Designing a minibinder for an Actinomycetes acyl-CoA thioesterase

The starting design is a 66-residue minibinder that lays its fifth strand alongside a strand of the target, an acyl-CoA thioesterase from Actinomycetes. All structures and binding effects here are model predictions, and experiments might show something different.

Target sequence: MSRLGTGQAQSPPAAVPADDRALSLGRGTTGDDPVLDQLTSGENAFGWKWRIPYPYCHFSERIQMSGYLRQMEEVVDLFLADRGISIKQLLEDRKWIPVVPHSCVHVLDEALMEEDLYTVYTVEDVFKDFTYTSRMDCYVVREGRLVRTATGTITHGYAEIENRHDWSLVTFDDRVLRALGGKPAAG

Starting binder: GRRLLRRTRLPDGGILFEYEYPDGTKQEVYELRFYDESTNSLWLFVRTETYKGNTVTRDTLPIRLN

Predicted complex (target, then binder):
Amino acid sequence: MSRLGTGQAQSPPAAVPADDRALSLGRGTTGDDPVLDQLTSGENAFGWKWRIPYPYCHFSERIQMSGYLRQMEEVVDLFLADRGISIKQLLEDRKWIPVVPHSCVHVLDEALMEEDLYTVYTVEDVFKDFTYTSRMDCYVVREGRLVRTATGTITHGYAEIENRHDWSLVTFDDRVLRALGGKPAAG
Amino acid sequence: GRRLLRRTRLPDGGILFEYEYPDGTKQEVYELRFYDESTNSLWLFVRTETYKGNTVTRDTLPIRLN
Repeated sequence: MSRLGTGQAQSPPAAVPADDRALSLGRGTTGDDPVLDQLTSGENAFGWKWRIPYPYCHFSERIQMSGYLRQMEEVVDLFLADRGISIKQLLEDRKWIPVVPHSCVHVLDEALMEEDLYTVYTVEDVFKDFTYTSRMDCYVVREGRLVRTATGTITHGYAEIENRHDWSLVTFDDRVLRALGGKPAAG
Repeated sequence: GRRLLRRTRLPDGGILFEYEYPDGTKQEVYELRFYDESTNSLWLFVRTETYKGNTVTRDTLPIRLN
């Protein structure tokens, strides 16, 4: 991170209110929303609501297909953070490099610039503790009704470099497996 | 076969190739070479996005060069 220099000493930045969340959950909201509550009820699902801005649409009024791919990777990051898994710590402490060998999105309806996009993310399968595959479903609210705009899947794993010429997928440990499984809260 | 429509050098140093297949399928291939100081390694990051109808698929492959 570079600093803006003007050749003179700068005043310290102003203090901000404390934020006691374990990990930042980024932009939009992942809770305290009745539509998200409805969409995530009854399943081990993670919800994210965010406003579709111009850069996801550009010249068209609707979110681009590549925008769905981009936000699908972002929701995976948010899901992990919500479950206490920092990708930065996996990189720095364990040398696990995130990899996404495959993802796919099928667009079902338009989602428009400045609409709120509701994304529901669910881990569907953990393959031999090497990869996990998740479903993403996206919705907008129109005329008081949910409209599903996209459905997709994304497969994640983590690579470790064994030597200068090779890498392999790593086996998940118990902490990561619990995060992916969404264990019920203790009674 | 696919036909190359455009090749663009991006501000991040990557190169974007845009292709079209005879059936109208579009494909974008993004290539970026980068150096990882922590392992003293040179990498080629390849990301392929394929657009067919209302479906987009992304495949990603990192390749070590040294």

Binder N54, V56 and R58 make backbone hydrogen bonds with target V107, V105 and S103, and R58 also forms a salt bridge with target E73. Binder E49, Y51, V56 and R58 cover the target's helical residues M65 and L69. Farther along, binder W43 meets target I161, and binder R64 rests against target R164. Every swap below is in the binder.

Problem: How does the starting design respond to V56->I and T57->N, both in strand 5?

Solution: The variant is a comparable predicted binder, so the start remains the working design. I56 keeps valine's contacts with target M65, L69 and V105, suggesting room for a slightly larger nonpolar group. N57 leaves target H102 for C104 and a hydrogen bond to the S103 backbone, while binder D59 loses its bond to H102. Gains and losses may cancel.

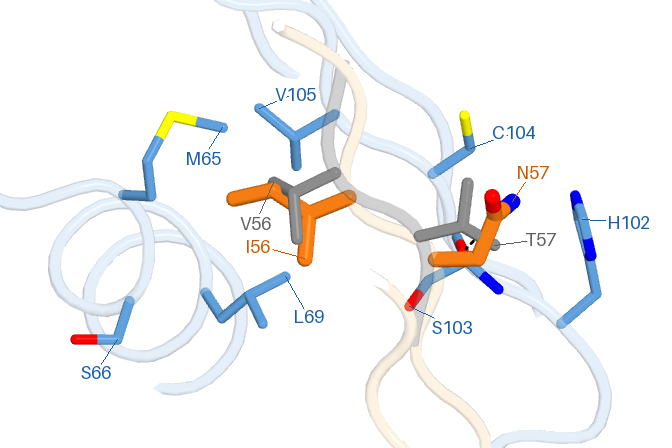
V56->I and T57->N near target M65, L69, H102 and C104, with old side chains gray, new ones orange and target residues blue. The close-ups each come from a single predicted structure, whose polar contacts are dashed; some don't hold up in repeat predictions, and the text doesn't count them.

Problem: What do R58->I and P62->I do in the same strand?

Solution: They give a poorer predicted binder and are dropped. Isoleucine cannot reproduce R58's salt bridge to target E73, whereas P62 has only glancing contact with target V99 and W167 to lose. The variant cannot be placed reliably on the target, so the cause stays uncertain.

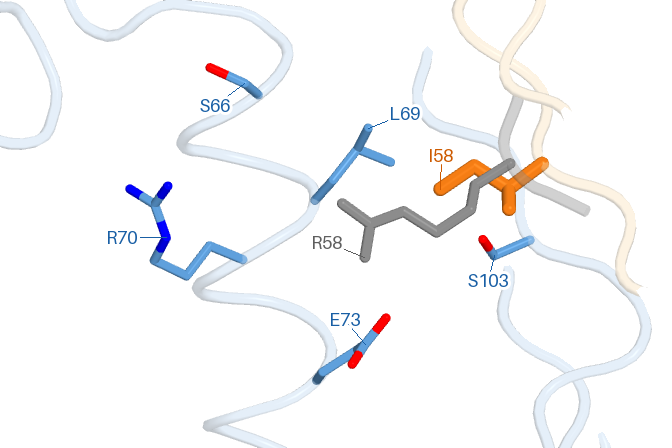
R58->I beside target L69, E73 and S103.

Problem: What follows from E49->L in strand 4 with P62->E in strand 5?

Solution: Predicted binding is poorer, and neither swap is kept. E49 lies against target L69, where leucine seems chemically reasonable, while E62 could bring a charge near the nonpolar target V99 and W167. With no dependable structure for this variant, neither swap can be singled out.

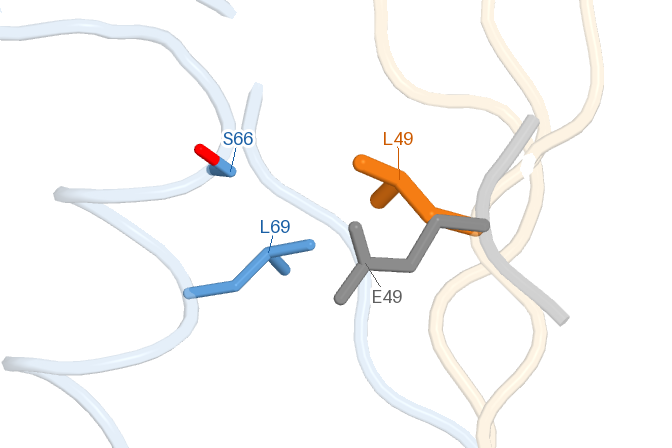
E49->L near target S66 and L69, with the variant overlaid on the earlier design's pose.

Problem: How does P62->F fare alone?

Solution: This is a better predicted binder and becomes the working design. Where proline only brushes target W167, phenylalanine packs against it, and binder W43 shifts from target I161 to W167 as well. A broad aromatic ring probably covers the tryptophan more fully than proline can.

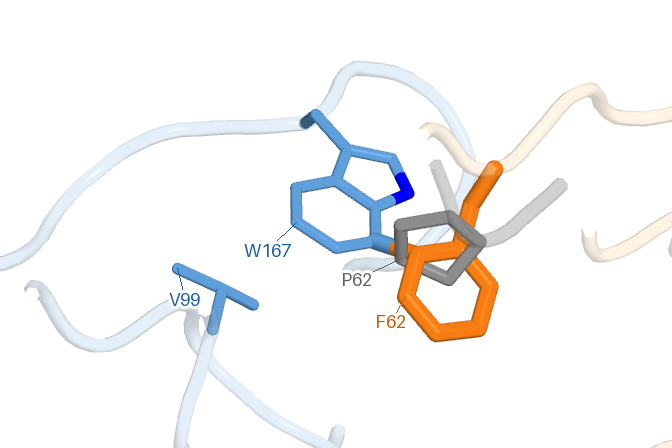
P62->F with target V99 and W167.

Problem: With F62 in place, what comes of V56->N and R58->K?

Solution: The result is a far poorer predicted binder, which is discarded. No trustworthy placement emerges, leaving only the old contacts as clues. Asparagine would put a polar amide where V56 meets the nonpolar target M65 and L69. Lysine keeps the positive charge but may not match arginine's reach to target E73.

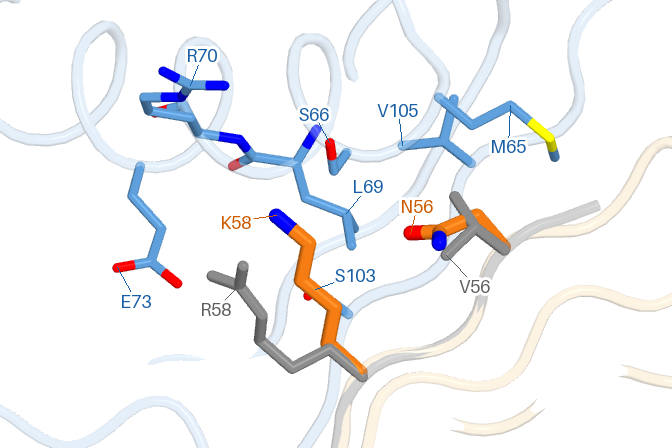
V56->N and R58->K superimposed on the earlier pose, near target M65, L69, E73 and V105.

Problem: What is the effect of R58->P, midway along strand 5?

Solution: It makes a far poorer predicted binder, so R58 stays. The new arrangement is uncertain, but proline lacks the backbone NH used in strand pairing and tends to distort strands. It likely disrupts the pairing with target S103, besides removing the salt bridge to target E73.

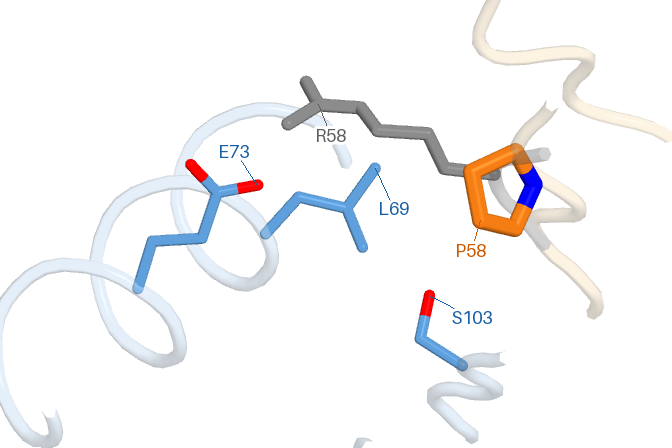
R58->P next to target L69, E73 and S103.

Problem: How does R64->K, near the binder's end, compare?

Solution: Predicted binding is about the same, and the swap is not adopted. In the working design R64 leans on target H165, while K64 only grazes target R164. The arginine's contact with this loop seems to contribute little.

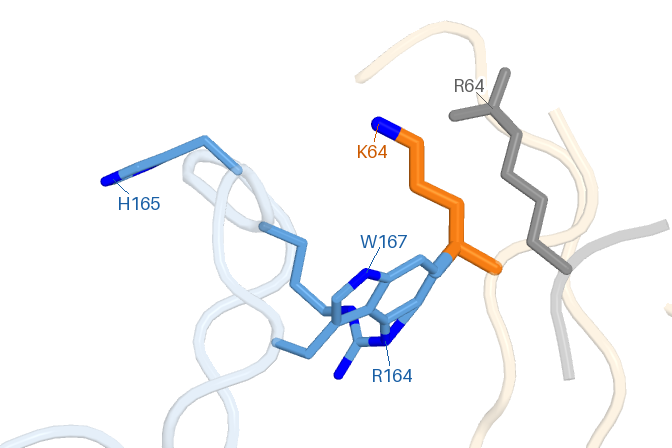
R64->K by target R164, H165 and W167.

Problem: What happens with D36->Y in strand 3 and S38->K in the following loop?

Solution: The variant is a similar predicted binder, leaving the working design unchanged. Y36 settles against target I161, which aspartate hardly reaches. Position 38 trades a faint contact with target E162 for faint ones with L91 and K95. The contacts do not explain why the added packing brings no gain.

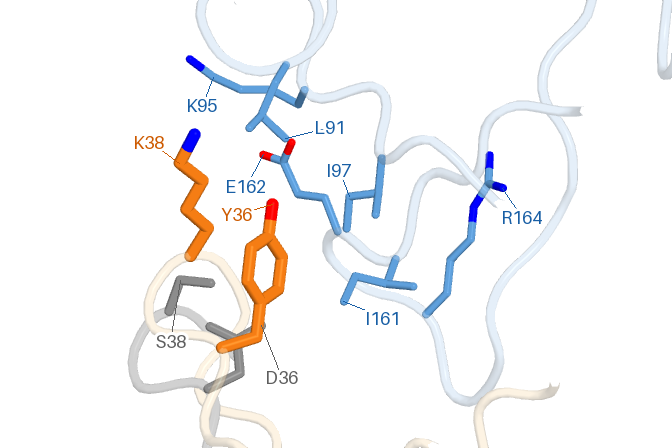
D36->Y and S38->K among target L91, K95, I161 and E162.

Problem: What does Y51->N do in strand 4?

Solution: It yields a poorer predicted binder, and Y51 is retained. Tyrosine lies against target M65, whereas the shorter asparagine scarcely meets it. Methionine pairs well with aromatic rings, so losing that cover is the likely cost.

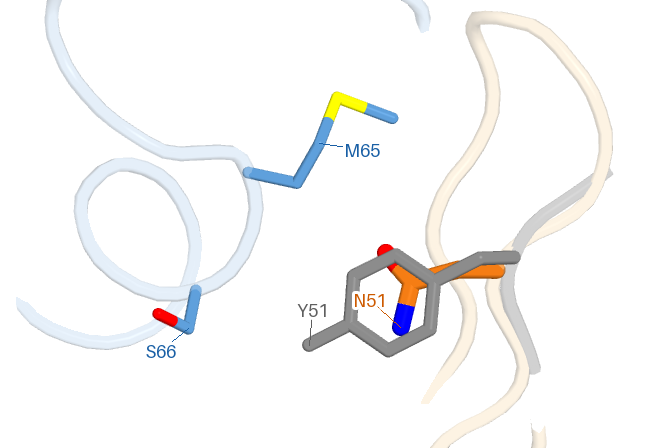
Y51->N beside target M65 and S66.

Problem: How do T57->L and F62->M fare together?

Solution: The pair makes a poorer predicted binder and is set aside. T57 contacts target C104 and F62 contacts target W167, but their replacements cannot be located with confidence. Losing the ring at 62 is a plausible cause, given its earlier benefit, though losing the strand-favoring threonine may also matter.

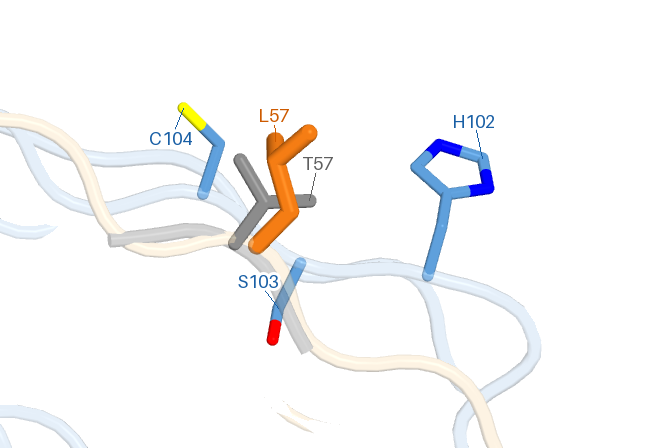
T57->L alongside target H102, S103 and C104.

Problem: What results from R58->Q with T60->S in strand 5?

Solution: This variant is a far better predicted binder, and both swaps are carried forward. Q58 keeps the contact with target L69 and the backbone pairing with S103, and adds hydrogen bonds to target S103 and the V100 backbone. S60 gives up threonine's bond to that backbone but still pairs with target P101.

Meanwhile binder R47 takes over the salt bridge with target E73, W43 regains target I161, and F62 reaches target V99. Glutamine's amide appears well suited to the polar groups along the target strand, although its share cannot be separated from serine's.

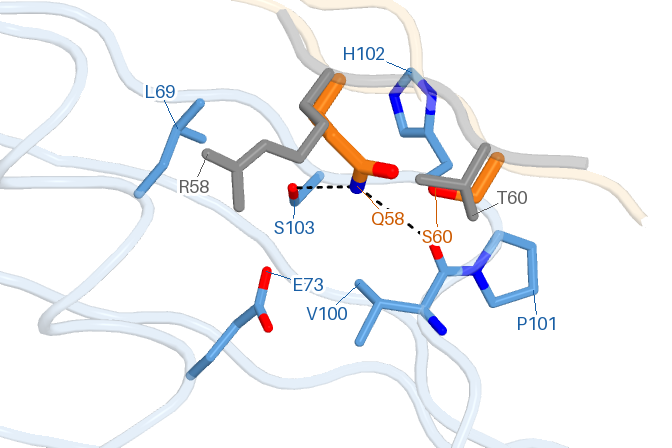
R58->Q and T60->S with target L69, E73, V100, P101 and S103.

Problem: What about the loop swap T39->F together with R64->N?

Solution: A better predicted binder results, and it becomes the working design. F39 keeps threonine's contacts with target I161 and E162 and extends to N163. N64 replaces arginine's now marginal contacts with a hydrogen bond to the target R164 backbone and packing against H165. Binder N40, S41 and W43 also gain contacts with this target loop. A closer fit around it may explain the gain, which belongs to the swaps jointly.

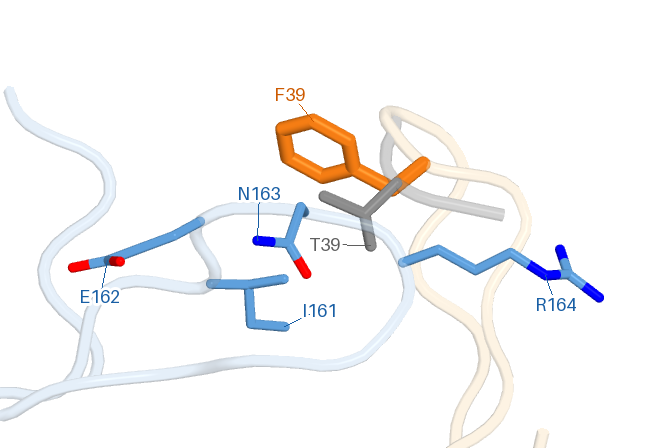
T39->F near target I161, E162, N163 and R164.

Problem: How does the working design take V56->T?

Solution: It turns into a poorer predicted binder, so valine stays. T56 preserves the backbone pairing with target V105 and the contact with L69, but loses M65. Threonine is close to valine in shape, which suggests that its hydroxyl is a poor match for this nonpolar patch.

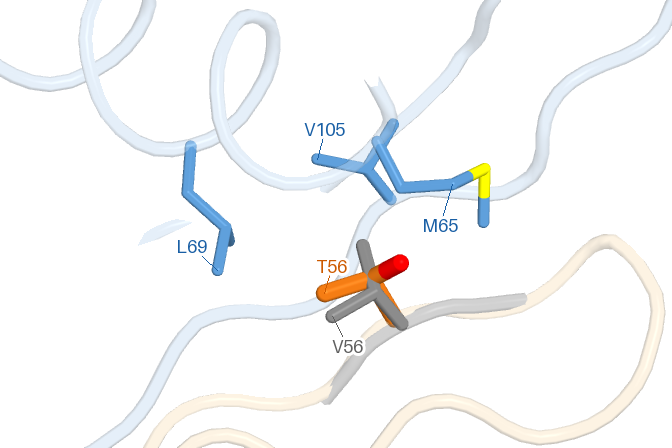
V56->T with target M65, L69 and V105.

Problem: What does F34->I do in strand 3?

Solution: The variant is a roughly equivalent predicted binder, and F34 remains. Phenylalanine only skims target I161, and isoleucine has no consistent target contact. Position 34 appears peripheral in this design.

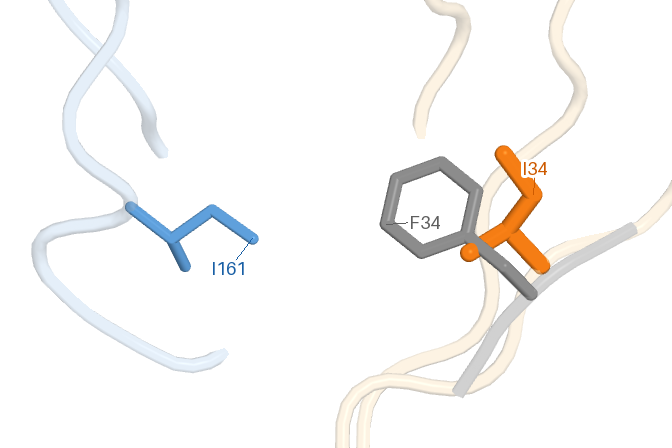
F34->I and target I161.

Problem: What is the outcome of Q58->N with S60->V?

Solution: They produce a poorer predicted binder and are not kept. N58 still contacts target L69 and bonds with S103, but lacks glutamine's bond to the V100 backbone, perhaps because it is shorter. V60 rests against target V100 and pairs with its backbone instead of P101's. Binder R47 also loses its salt bridge to target E73, and D59 its bond to target H102. These losses may outweigh the contacts that binder T57 and F62 gain.

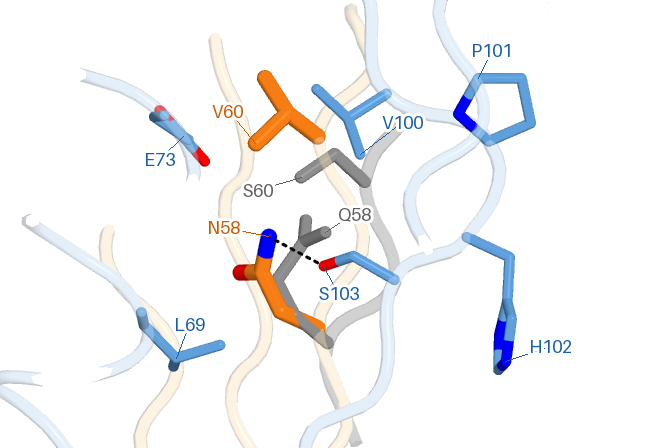
Q58->N and S60->V near target L69, V100, P101 and S103.

Problem: How does W43->M in strand 4 fare alongside Q58->L?

Solution: The variant is a far poorer predicted binder and is dropped. W43 spans target I161, H165, D166 and W167, while methionine holds only I161. L58 keeps the backbone pairing and touches target L69 and V100, but its side chain cannot form hydrogen bonds. Binder N40 and S41 lose target R164 too. Either swap, or both, could be responsible.

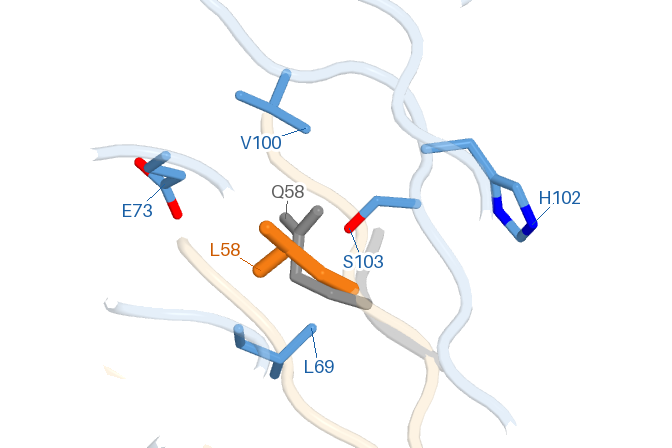
Q58->L amid target L69, E73, V100 and S103.

The best design overall carries T39->F, R58->Q, T60->S, P62->F and R64->N. It is a far better predicted binder than the start, with a confidently modelled interface.

Final binder: GRRLLRRTRLPDGGILFEYEYPDGTKQEVYELRFYDESFNSLWLFVRTETYKGNTVTQDSLFINLN

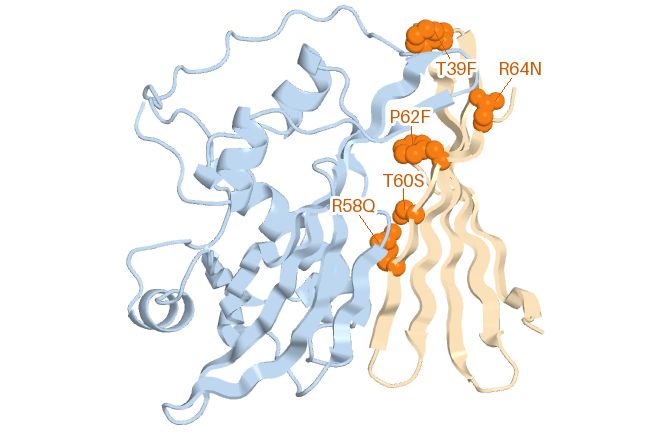
The whole final complex, with the target pale blue, the binder pale orange and side chains that differ from the start as orange spheres.

For this target, the predictions favor a binder whose backbone at positions 54, 56, 58 and 60 pairs with target V107, V105, S103 and P101. Glutamine at 58 with serine at 60 is the best combination tried, supplying a long, neutral amide for hydrogen bonding while binder R47 meets the charge of target E73.

Around that strand, they favor nonpolar and aromatic cover: binder Y51 and V56 over the target's M65 and L69 patch, and F62 against target V99 and W167. Along target I161 to W167, binder W43 makes broad contact, and an aromatic side chain at 39 together with asparagine at 64 improves predicted binding. The swaps tried at binder 34, 36 and 38 make little difference.

The predictions argue against proline at binder 58 and small polar side chains at 51 or 56. Less certainly, since these swaps come only in pairs, they also disfavor aliphatic residues at 58, non-aromatic ones at 62 and methionine in place of W43.